# Mutating a minibinder against an OmpH family protein

The target was a bacterial outer membrane protein of the OmpH family. Its binding site lay along helices that mix hydrophobic side chains with glutamines and charged residues.

Target sequence: MKLFKNLLIASVLFFGAVSMNAQSKVAHINTDELVAAMPETKKMQEELKKLVQTYDTEFKTQSTALQQKMQKYHKEAPTQTDAENQKRLEEVQEAQNKLQVYRQTAQEELQKKELDLYKPIAEKAQKAIDDVAAAKGIEYVFDSTPGKGLIVYKGTDLMADVKAKLGIQ

Starting binder, 87 residues: EIEDLLDKLEDILEEISDSDESDEDRIEKMELAMDLFNRLVDKYNDTDDDDPSSSGGSPRSFRRPMIILLFKLLFKFFKVDLKLRRR

This is the structural model for those sequences.
């Protein structure tokens, strides 16, 4: 009786250990969903929104001023000299070019700001994924975000564990 | 509707380019074209750019490409207008 009890206990411990060793080395996580859930992403979106509003206000001011200038110059054209109308045409062209440069500069600065704000968020998410994968003996984690090439992903999903590691719901 | 205003603006600008128009008729049509143009710019300034190019939930809504295109389009005819109306 003692020999069978010891064998049964050893069998239970062995099956437990084998089950842990037999776990898949592959997992997946939807990284878009993860990043969207991080509080730093909300702060990034708020900061970018403020910057967009600042650029948008100035763009509207400049575009409205250009509209009014063109309408004025159109109405005044019959009473102006050829030289003055040519100067006004060049002025409108320059203002139009400046508005285009402003839009391009604003877009470039927004893209740079977004990347600068996103980089530490992505690094934090990557570290949390690395830590959870290491703790579970997982060697490959695939991005299950739709359109990233995974067609079937019924295996281990790290989302709950990574969210817990980051301290989010 | 923005599309209706764009169609009307394009039609007016095509009429302005017609060589059969008198200088006075062309000037009047240019004034109408500028009124349509101003209404279009105001509508685009009042609306967020609905460009679906963003992904991942980032607020990248400062685009305004249509306003820039409208100014470029109108400038093509504004150049002729200012030279014709110097009398």

The binder initially laid helix 3 along target Phe59, Met70, Leu89 and their neighbours, while helix 2 met target Lys60, Gln67 and His74. All structures and outcomes described here were computed predictions, not experimental measurements. Each variant was made from, and compared with, the current lead, the best binder up to that point.

## M30S, N45L, S58N and P65T

Combining M30S, N45L, S58N and P65T made the modelled interaction much weaker, and no reliable pose emerged. Binder Asn45 had hydrogen-bonded to target Lys60 and Ser63, and binder Met30 had rested against target His74. Leucine cannot make side-chain hydrogen bonds and serine offers little packing surface, so either may have contributed. The starting design remained the current lead.

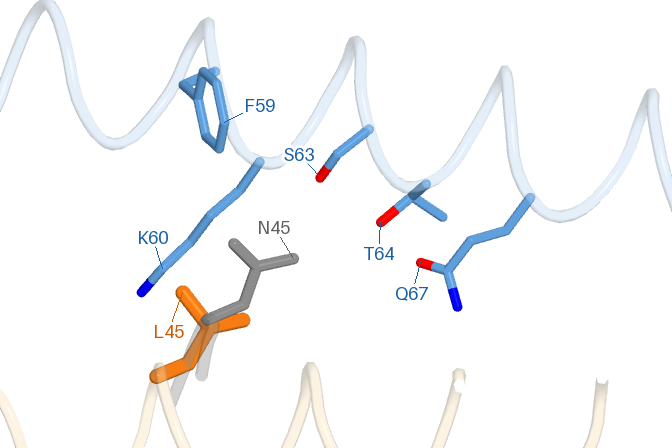
N45L overlaid on the earlier pose, with the old side chain gray, the new one orange, and target residues including Lys60 and Ser63 blue. The close-ups each come from a single predicted structure, whose polar contacts are dashed; the text counts only contacts that most of the models share.

## R60L, L74M, F75I and F78Y

With R60L, L74M, F75I and F78Y, all in helix 3, the modelled interaction became much stronger. Binder Tyr78 kept the old ring's contacts with target His74, Leu89 and Val92, but exchanged Met70 for Tyr73. Binder Ile75 picked up target Met70 and released Leu89, while binder Phe37 also reached that methionine. The binder's Leu60 and Met74 only grazed the target.

A compact aliphatic group beside a polar-tipped ring may have suited this partly hydrophobic patch better than two phenylalanines, although no mutation was tested alone. All four were carried forward.

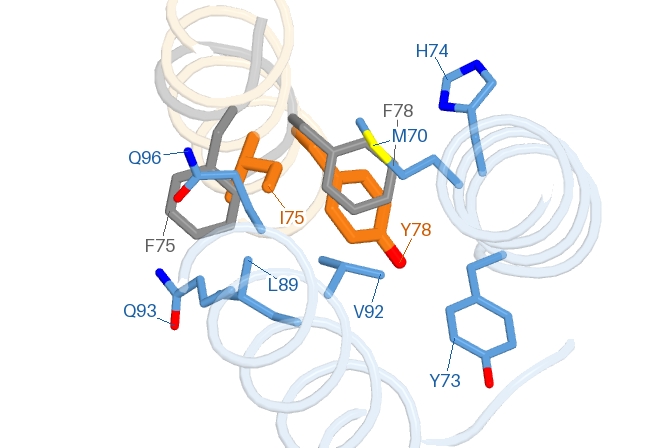
F78Y and F75I with target Met70, Tyr73, His74, Leu89 and Val92.

## S19P, S61D and R64M

Adding S19P, S61D and R64M strengthened the modelled interaction greatly. In the current lead, binder Arg64 had only brushed target Arg103, whereas methionine lay against target Asp56, Phe59 and Arg103. Binder Asp61 lost the serine's backbone hydrogen bond to target Asp56 and sat near Arg103. Loop residue Pro19 of the binder made no lasting contact.

The start of helix 3 also rearranged its contacts: binder Pro59 met target Asp56 and binder Leu60 gained a backbone hydrogen bond to target Arg103, while binder Phe62 lost packing. Better packing at position 64 and less positive charge near the target arginine were plausible explanations. This variant became the current lead.

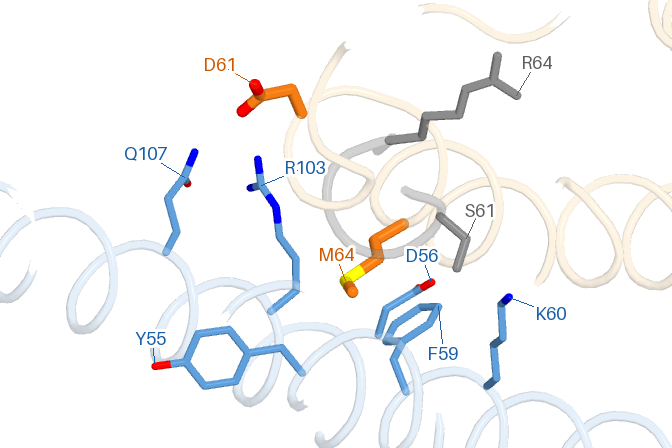
R64M and S61D with target Asp56, Phe59, Arg103 and Gln107.

## M34A, N38D and N45K

The helix 2 mutations M34A, N38D and N45K gave a much weaker modelled interaction and were discarded. The pose shifted, and all three positions disengaged: binder residue 34 from target His74, residue 38 from target Gln67 and Gln71, and residue 45 from target Lys60 and Ser63. Neutral amides, which both donate and accept hydrogen bonds, probably suited this polar strip better than charges did.

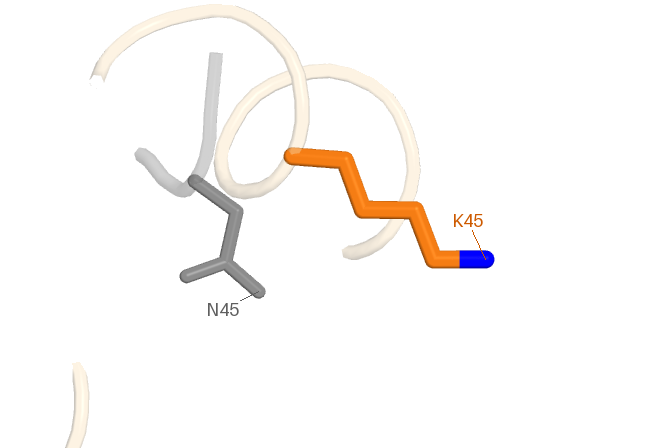
N45K, with the old binder overlaid on the new pose and no target residue near enough to draw.

## L60N, R63N and K79E

The modelled interaction weakened with L60N, R63N and K79E, so the current lead stood. Binder Asn60 lost the leucine's packing and backbone hydrogen bond with target Arg103, and binder Asn63 lost the arginine's salt bridge to target Asp56. Binder Glu79 still touched target Leu89, suggesting that the cost arose mainly at the start of helix 3.

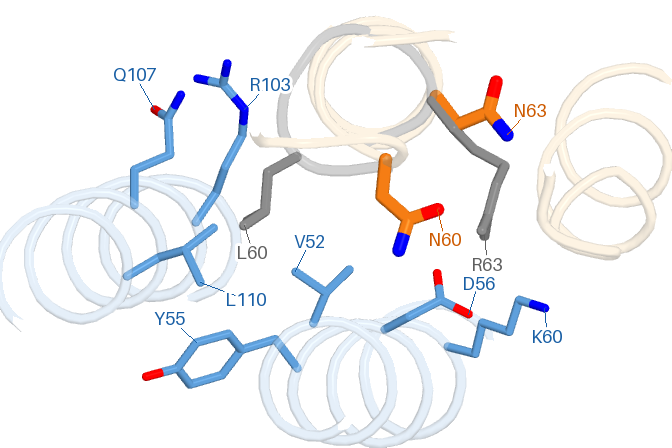
L60N and R63N with target Asp56, Lys60 and Arg103.

## E31P, M64F, L82Q and R85E

Together, E31P, M64F, L82Q and R85E weakened the modelled interaction sharply, leaving no dependable pose. Binder Glu31 had hydrogen-bonded to target His74, and a proline there could also have distorted helix 2. Phenylalanine may have been too rigid for the space binder Met64 filled, while glutamine made a hydrophobic contact with target Leu89 less likely. None was kept.

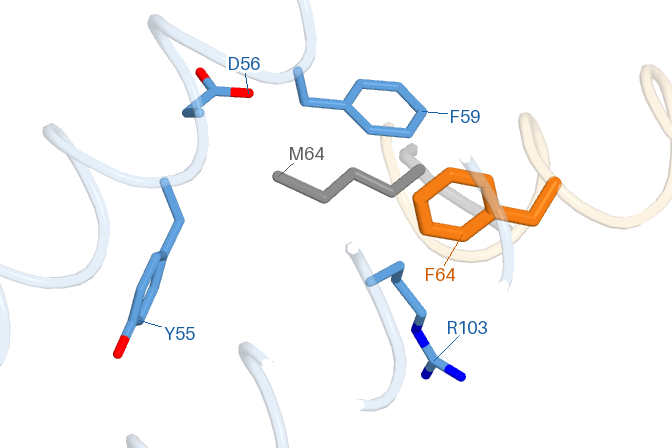
M64F overlaid on the earlier pose, with target Tyr55, Asp56, Phe59 and Arg103.

## E31K, D42A and F71I

A weaker modelled interaction followed E31K, D42A and F71I, and the current lead was retained. Replacing the two helix 2 carboxylates removed hydrogen bonds to target His74 and Gln67. At the centre of the interface, binder Ile71 still met target Ser63, Leu66, Met70 and Gln96, but no longer reached Gln67 or Leu99 as the larger ring had.

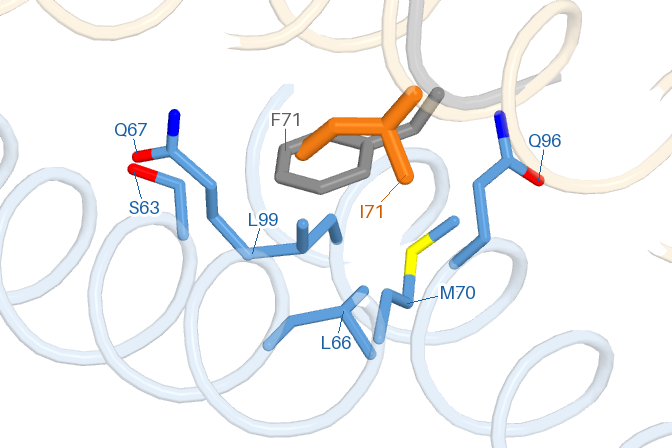
F71I with target Leu66, Gln67, Met70 and Leu99.

## S58K, P65I, I68L and F71I

The variant carrying S58K, P65I, I68L and F71I had a much weaker modelled interaction and was dropped. It could not be placed reliably. In the current lead, binder Pro65 touched target Arg103, and binder Ile68 fitted among target Phe59, Leu99, Gln100 and Arg103. Reshaping successive turns of helix 3 may have spoiled that fit, even though they stayed hydrophobic.

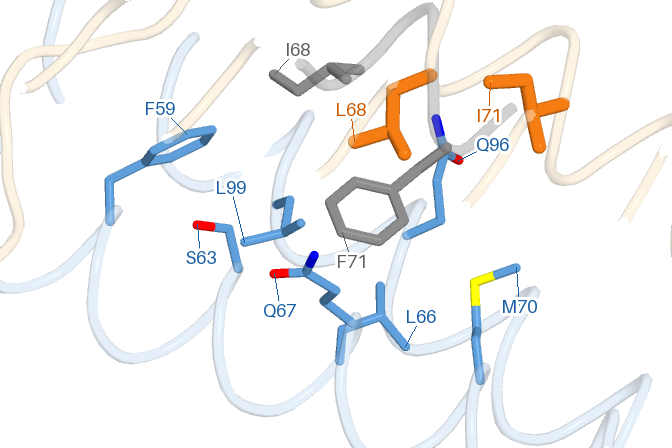
F71I and I68L overlaid on the earlier pose, with target Phe59, Leu66 and Leu99.

## E31K, N45K, F71I and K72R

Introducing E31K, N45K, F71I and K72R left the modelled interaction much weaker. Binder Arg72 preserved the contact with target Gln96, but binder Ile71 again missed target Leu99. Neither new lysine engaged the target, so helix 2 lost hydrogen bonds to target His74, Lys60 and Ser63. Repulsion between binder Lys45 and target Lys60 may have added to the loss. The current lead was unchanged.

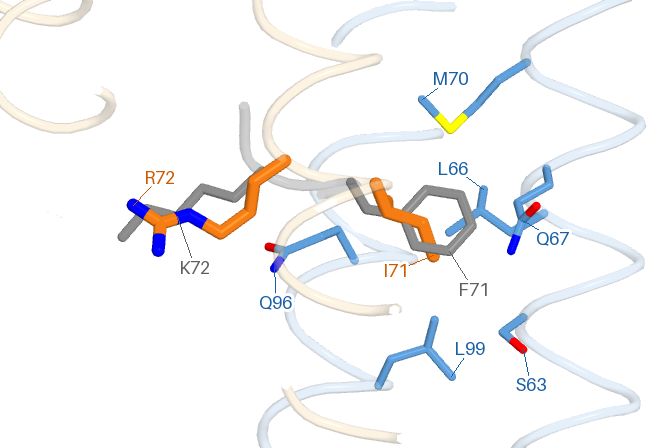
F71I and K72R with target Met70, Gln96 and Leu99.

## D42S, R63Y and R86V

After D42S, R63Y and R86V, the modelled interaction was far weaker, and the variant was set aside. The binder lost a hydrogen bond to target Gln67 and its salt bridge to target Asp56. Binder Arg86 had lain against target Asp82, but valine met the distant target residues Leu48 and Leu110 in a shifted pose. The original charges may have helped hold the helices in register.

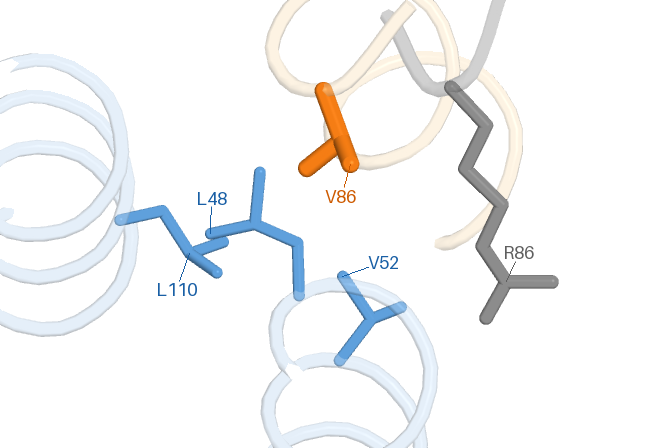
R86V with target Leu48, Val52 and Leu110, the old binder overlaid on the new pose.

## N45L, K72L, R85Y and R86Y

N45L, K72L, R85Y and R86Y greatly weakened the modelled interaction and were not retained. No trustworthy pose remained to show why. The mutations replaced the binder's polar partners for target Ser63, Gln96 and Asp82 with more hydrophobic groups, probably a poor match for those residues.

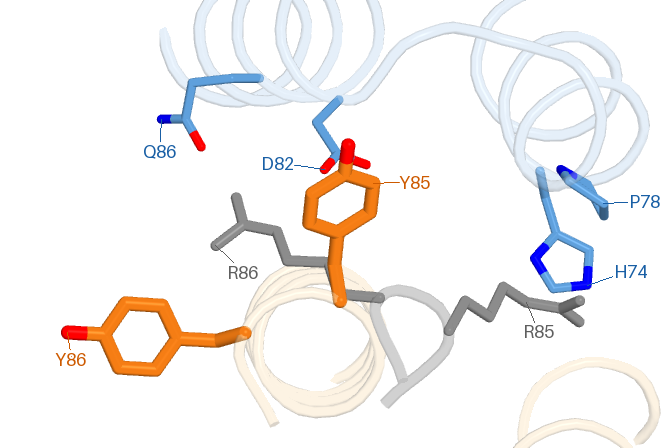
R85Y and R86Y overlaid on the earlier pose, with target His74, Pro78 and Asp82.

## E3D, I68L and F71P

The modelled interaction became far weaker with E3D, I68L and F71P, and the pose was uncertain. Binder Glu3, in helix 1, had made no stable contact. Proline at binder position 71 was a likelier cause, since it removed the central ring and a backbone hydrogen-bond donor within helix 3, although I68L could also have mattered. The current lead stood.

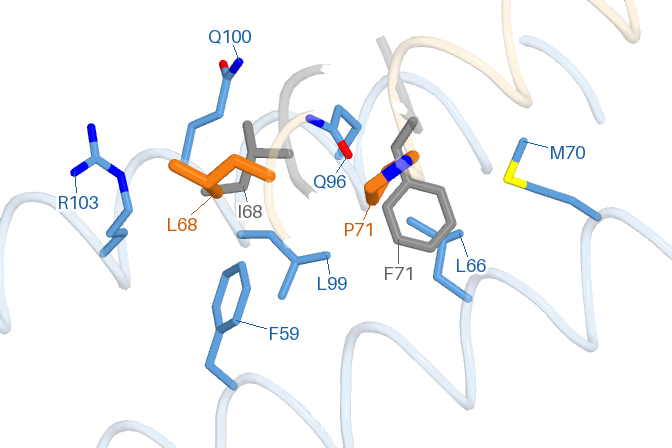
F71P and I68L with target Phe59, Leu66, Met70 and Leu99.

## F37M, Y78L and L82K

Making F37M, Y78L and L82K produced a much weaker modelled interaction, with no reliable placement. The binder gave up aromatic rings that had covered target Met70 from helix 2 and target Tyr73, His74, Leu89 and Val92 from helix 3. Binder Lys82 also put a charge where leucine had met target Leu89. Poorer hydrophobic packing was a reasonable inference, and the variant was dropped.

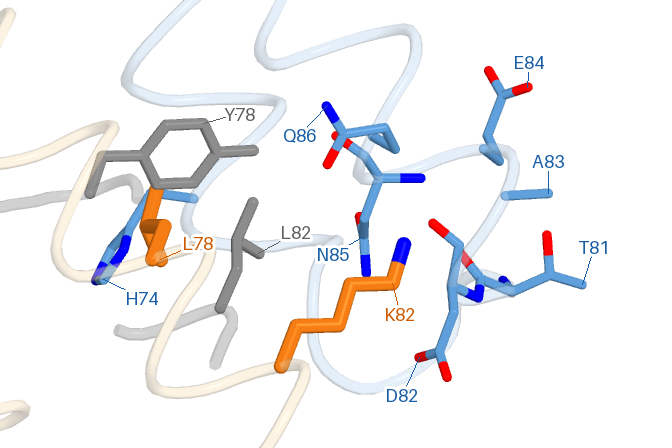
Y78L and L82K overlaid on the earlier pose, with target His74, Asp82 and Asn85.

## N38Y, D42A, I75Y and R86E

The combination N38Y, D42A, I75Y and R86E weakened the modelled interaction severely and was discarded. With the pose unresolved, only the old contacts offered clues. Binder Asn38 and Asp42 had both hydrogen-bonded to target Gln67. Binder Tyr75 may have crowded the isoleucine's site, and binder Glu86 may have repelled target Asp82.

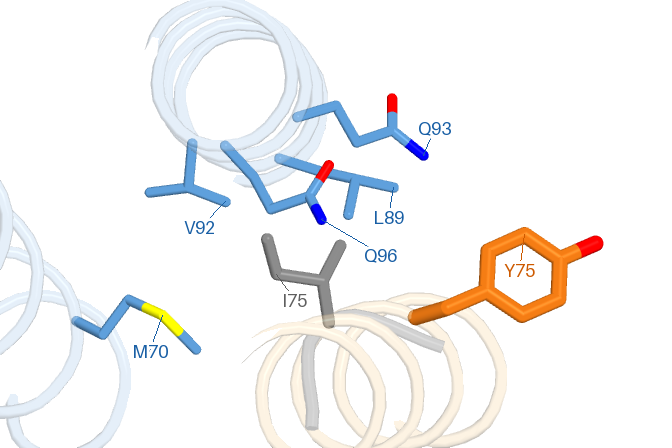
I75Y overlaid on the earlier pose, with target Met70, Val92, Gln93 and Gln96.

## I68M, F71D, Y78F and D81N

With I68M, F71D, Y78F and D81N, the modelled interaction was much weaker and no convincing pose formed. Burying binder Asp71 beside target Leu66, Met70 and Leu99 would be expected to be costly, because a carboxylate must shed its water. The milder mutations could not be judged separately, and none was carried forward.

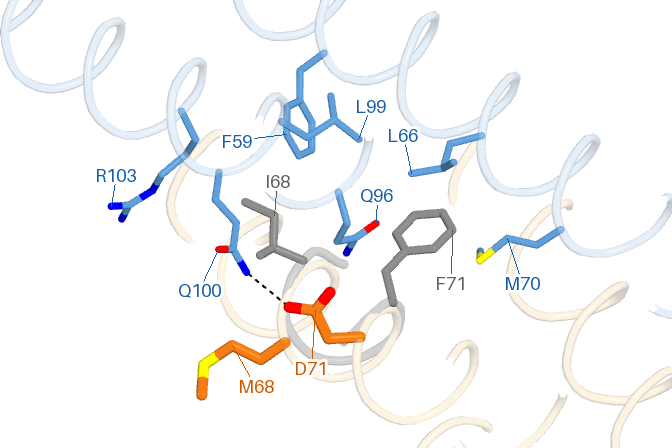
F71D and I68M with target Phe59, Leu66, Met70 and Leu99.

## F37W, M64L, F71M and K72E

A far weaker modelled interaction resulted from F37W, M64L, F71M and K72E, leaving the current lead in place. The variant had no dependable pose. Three packing positions stayed hydrophobic but changed shape, suggesting that hydrophobicity alone was insufficient, though the charge reversal beside target Gln96 may also have counted.

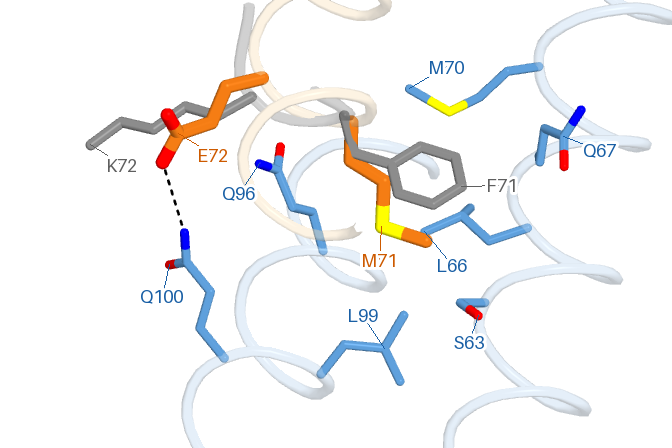
F71M and K72E with target Met70, Gln96, Leu99 and Gln100.

## P59Q, I67T and F71I

P59Q, I67T and F71I made the modelled interaction much weaker and were not kept. Binder Gln59 still met target Val52 and Asp56, and binder Thr67 still met target Phe59. Binder Ile71 lost target Gln67 and Leu99, while binder Glu31 and Phe37 lost target His74 and Met70, respectively. These losses resembled those of the E31K, D42A and F71I variant, so the contacts did not explain the larger decline.

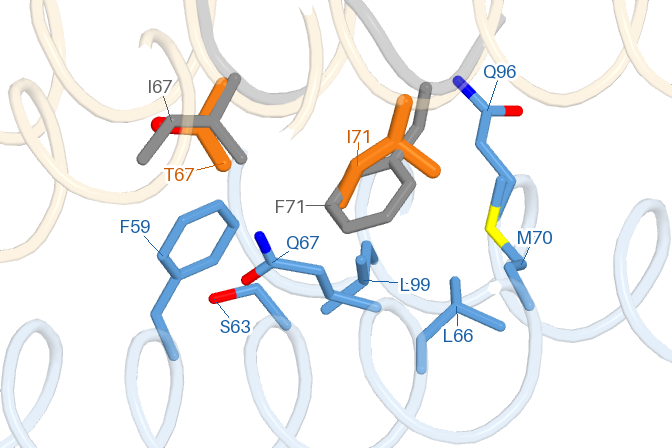
F71I and I67T with target Phe59, Gln67 and Leu99.

## The final design and the target's preferences

The best design carried S19P, R60L, S61D, R64M, L74M, F75I and F78Y. Its interface was confidently predicted, and its modelled interaction was much stronger than that of the starting binder.

Final sequence: EIEDLLDKLEDILEEISDPDESDEDRIEKMELAMDLFNRLVDKYNDTDDDDPSSSGGSPLDFRMPMIILLFKLMIKFYKVDLKLRRR

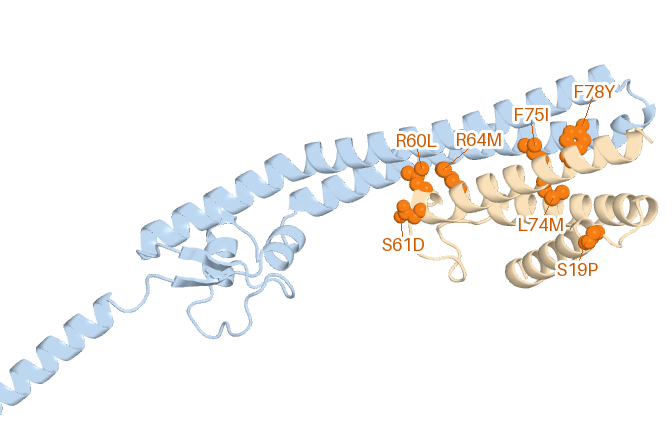
The final complex, with the target pale blue, the binder pale orange and the mutated side chains as orange spheres.

Because mutations came in groups, preferences at single positions remained inferences. The predictions favored a closely fitted hydrophobic face on binder helix 3: flexible Met64 against target Phe59 and Arg103, branched Ile68 and Ile75 flanking aromatic Phe71, and binder Tyr78 and Leu82 around target Leu89. At the start of that helix, they favored binder Leu60 beside target Arg103 and binder Arg63 paired with target Asp56.

On helix 2, they favored binder Phe37 against target Met70, with the hydrogen-bonding binder residues Glu31, Asn38, Asp42 and Asn45 facing target His74, Gln71, Gln67 and Ser63. They disfavored combinations that replaced binder Phe71, put lysine or leucine at position 45, introduced proline at 31 or 71, or stripped the polar partners from the edges of the hydrophobic face.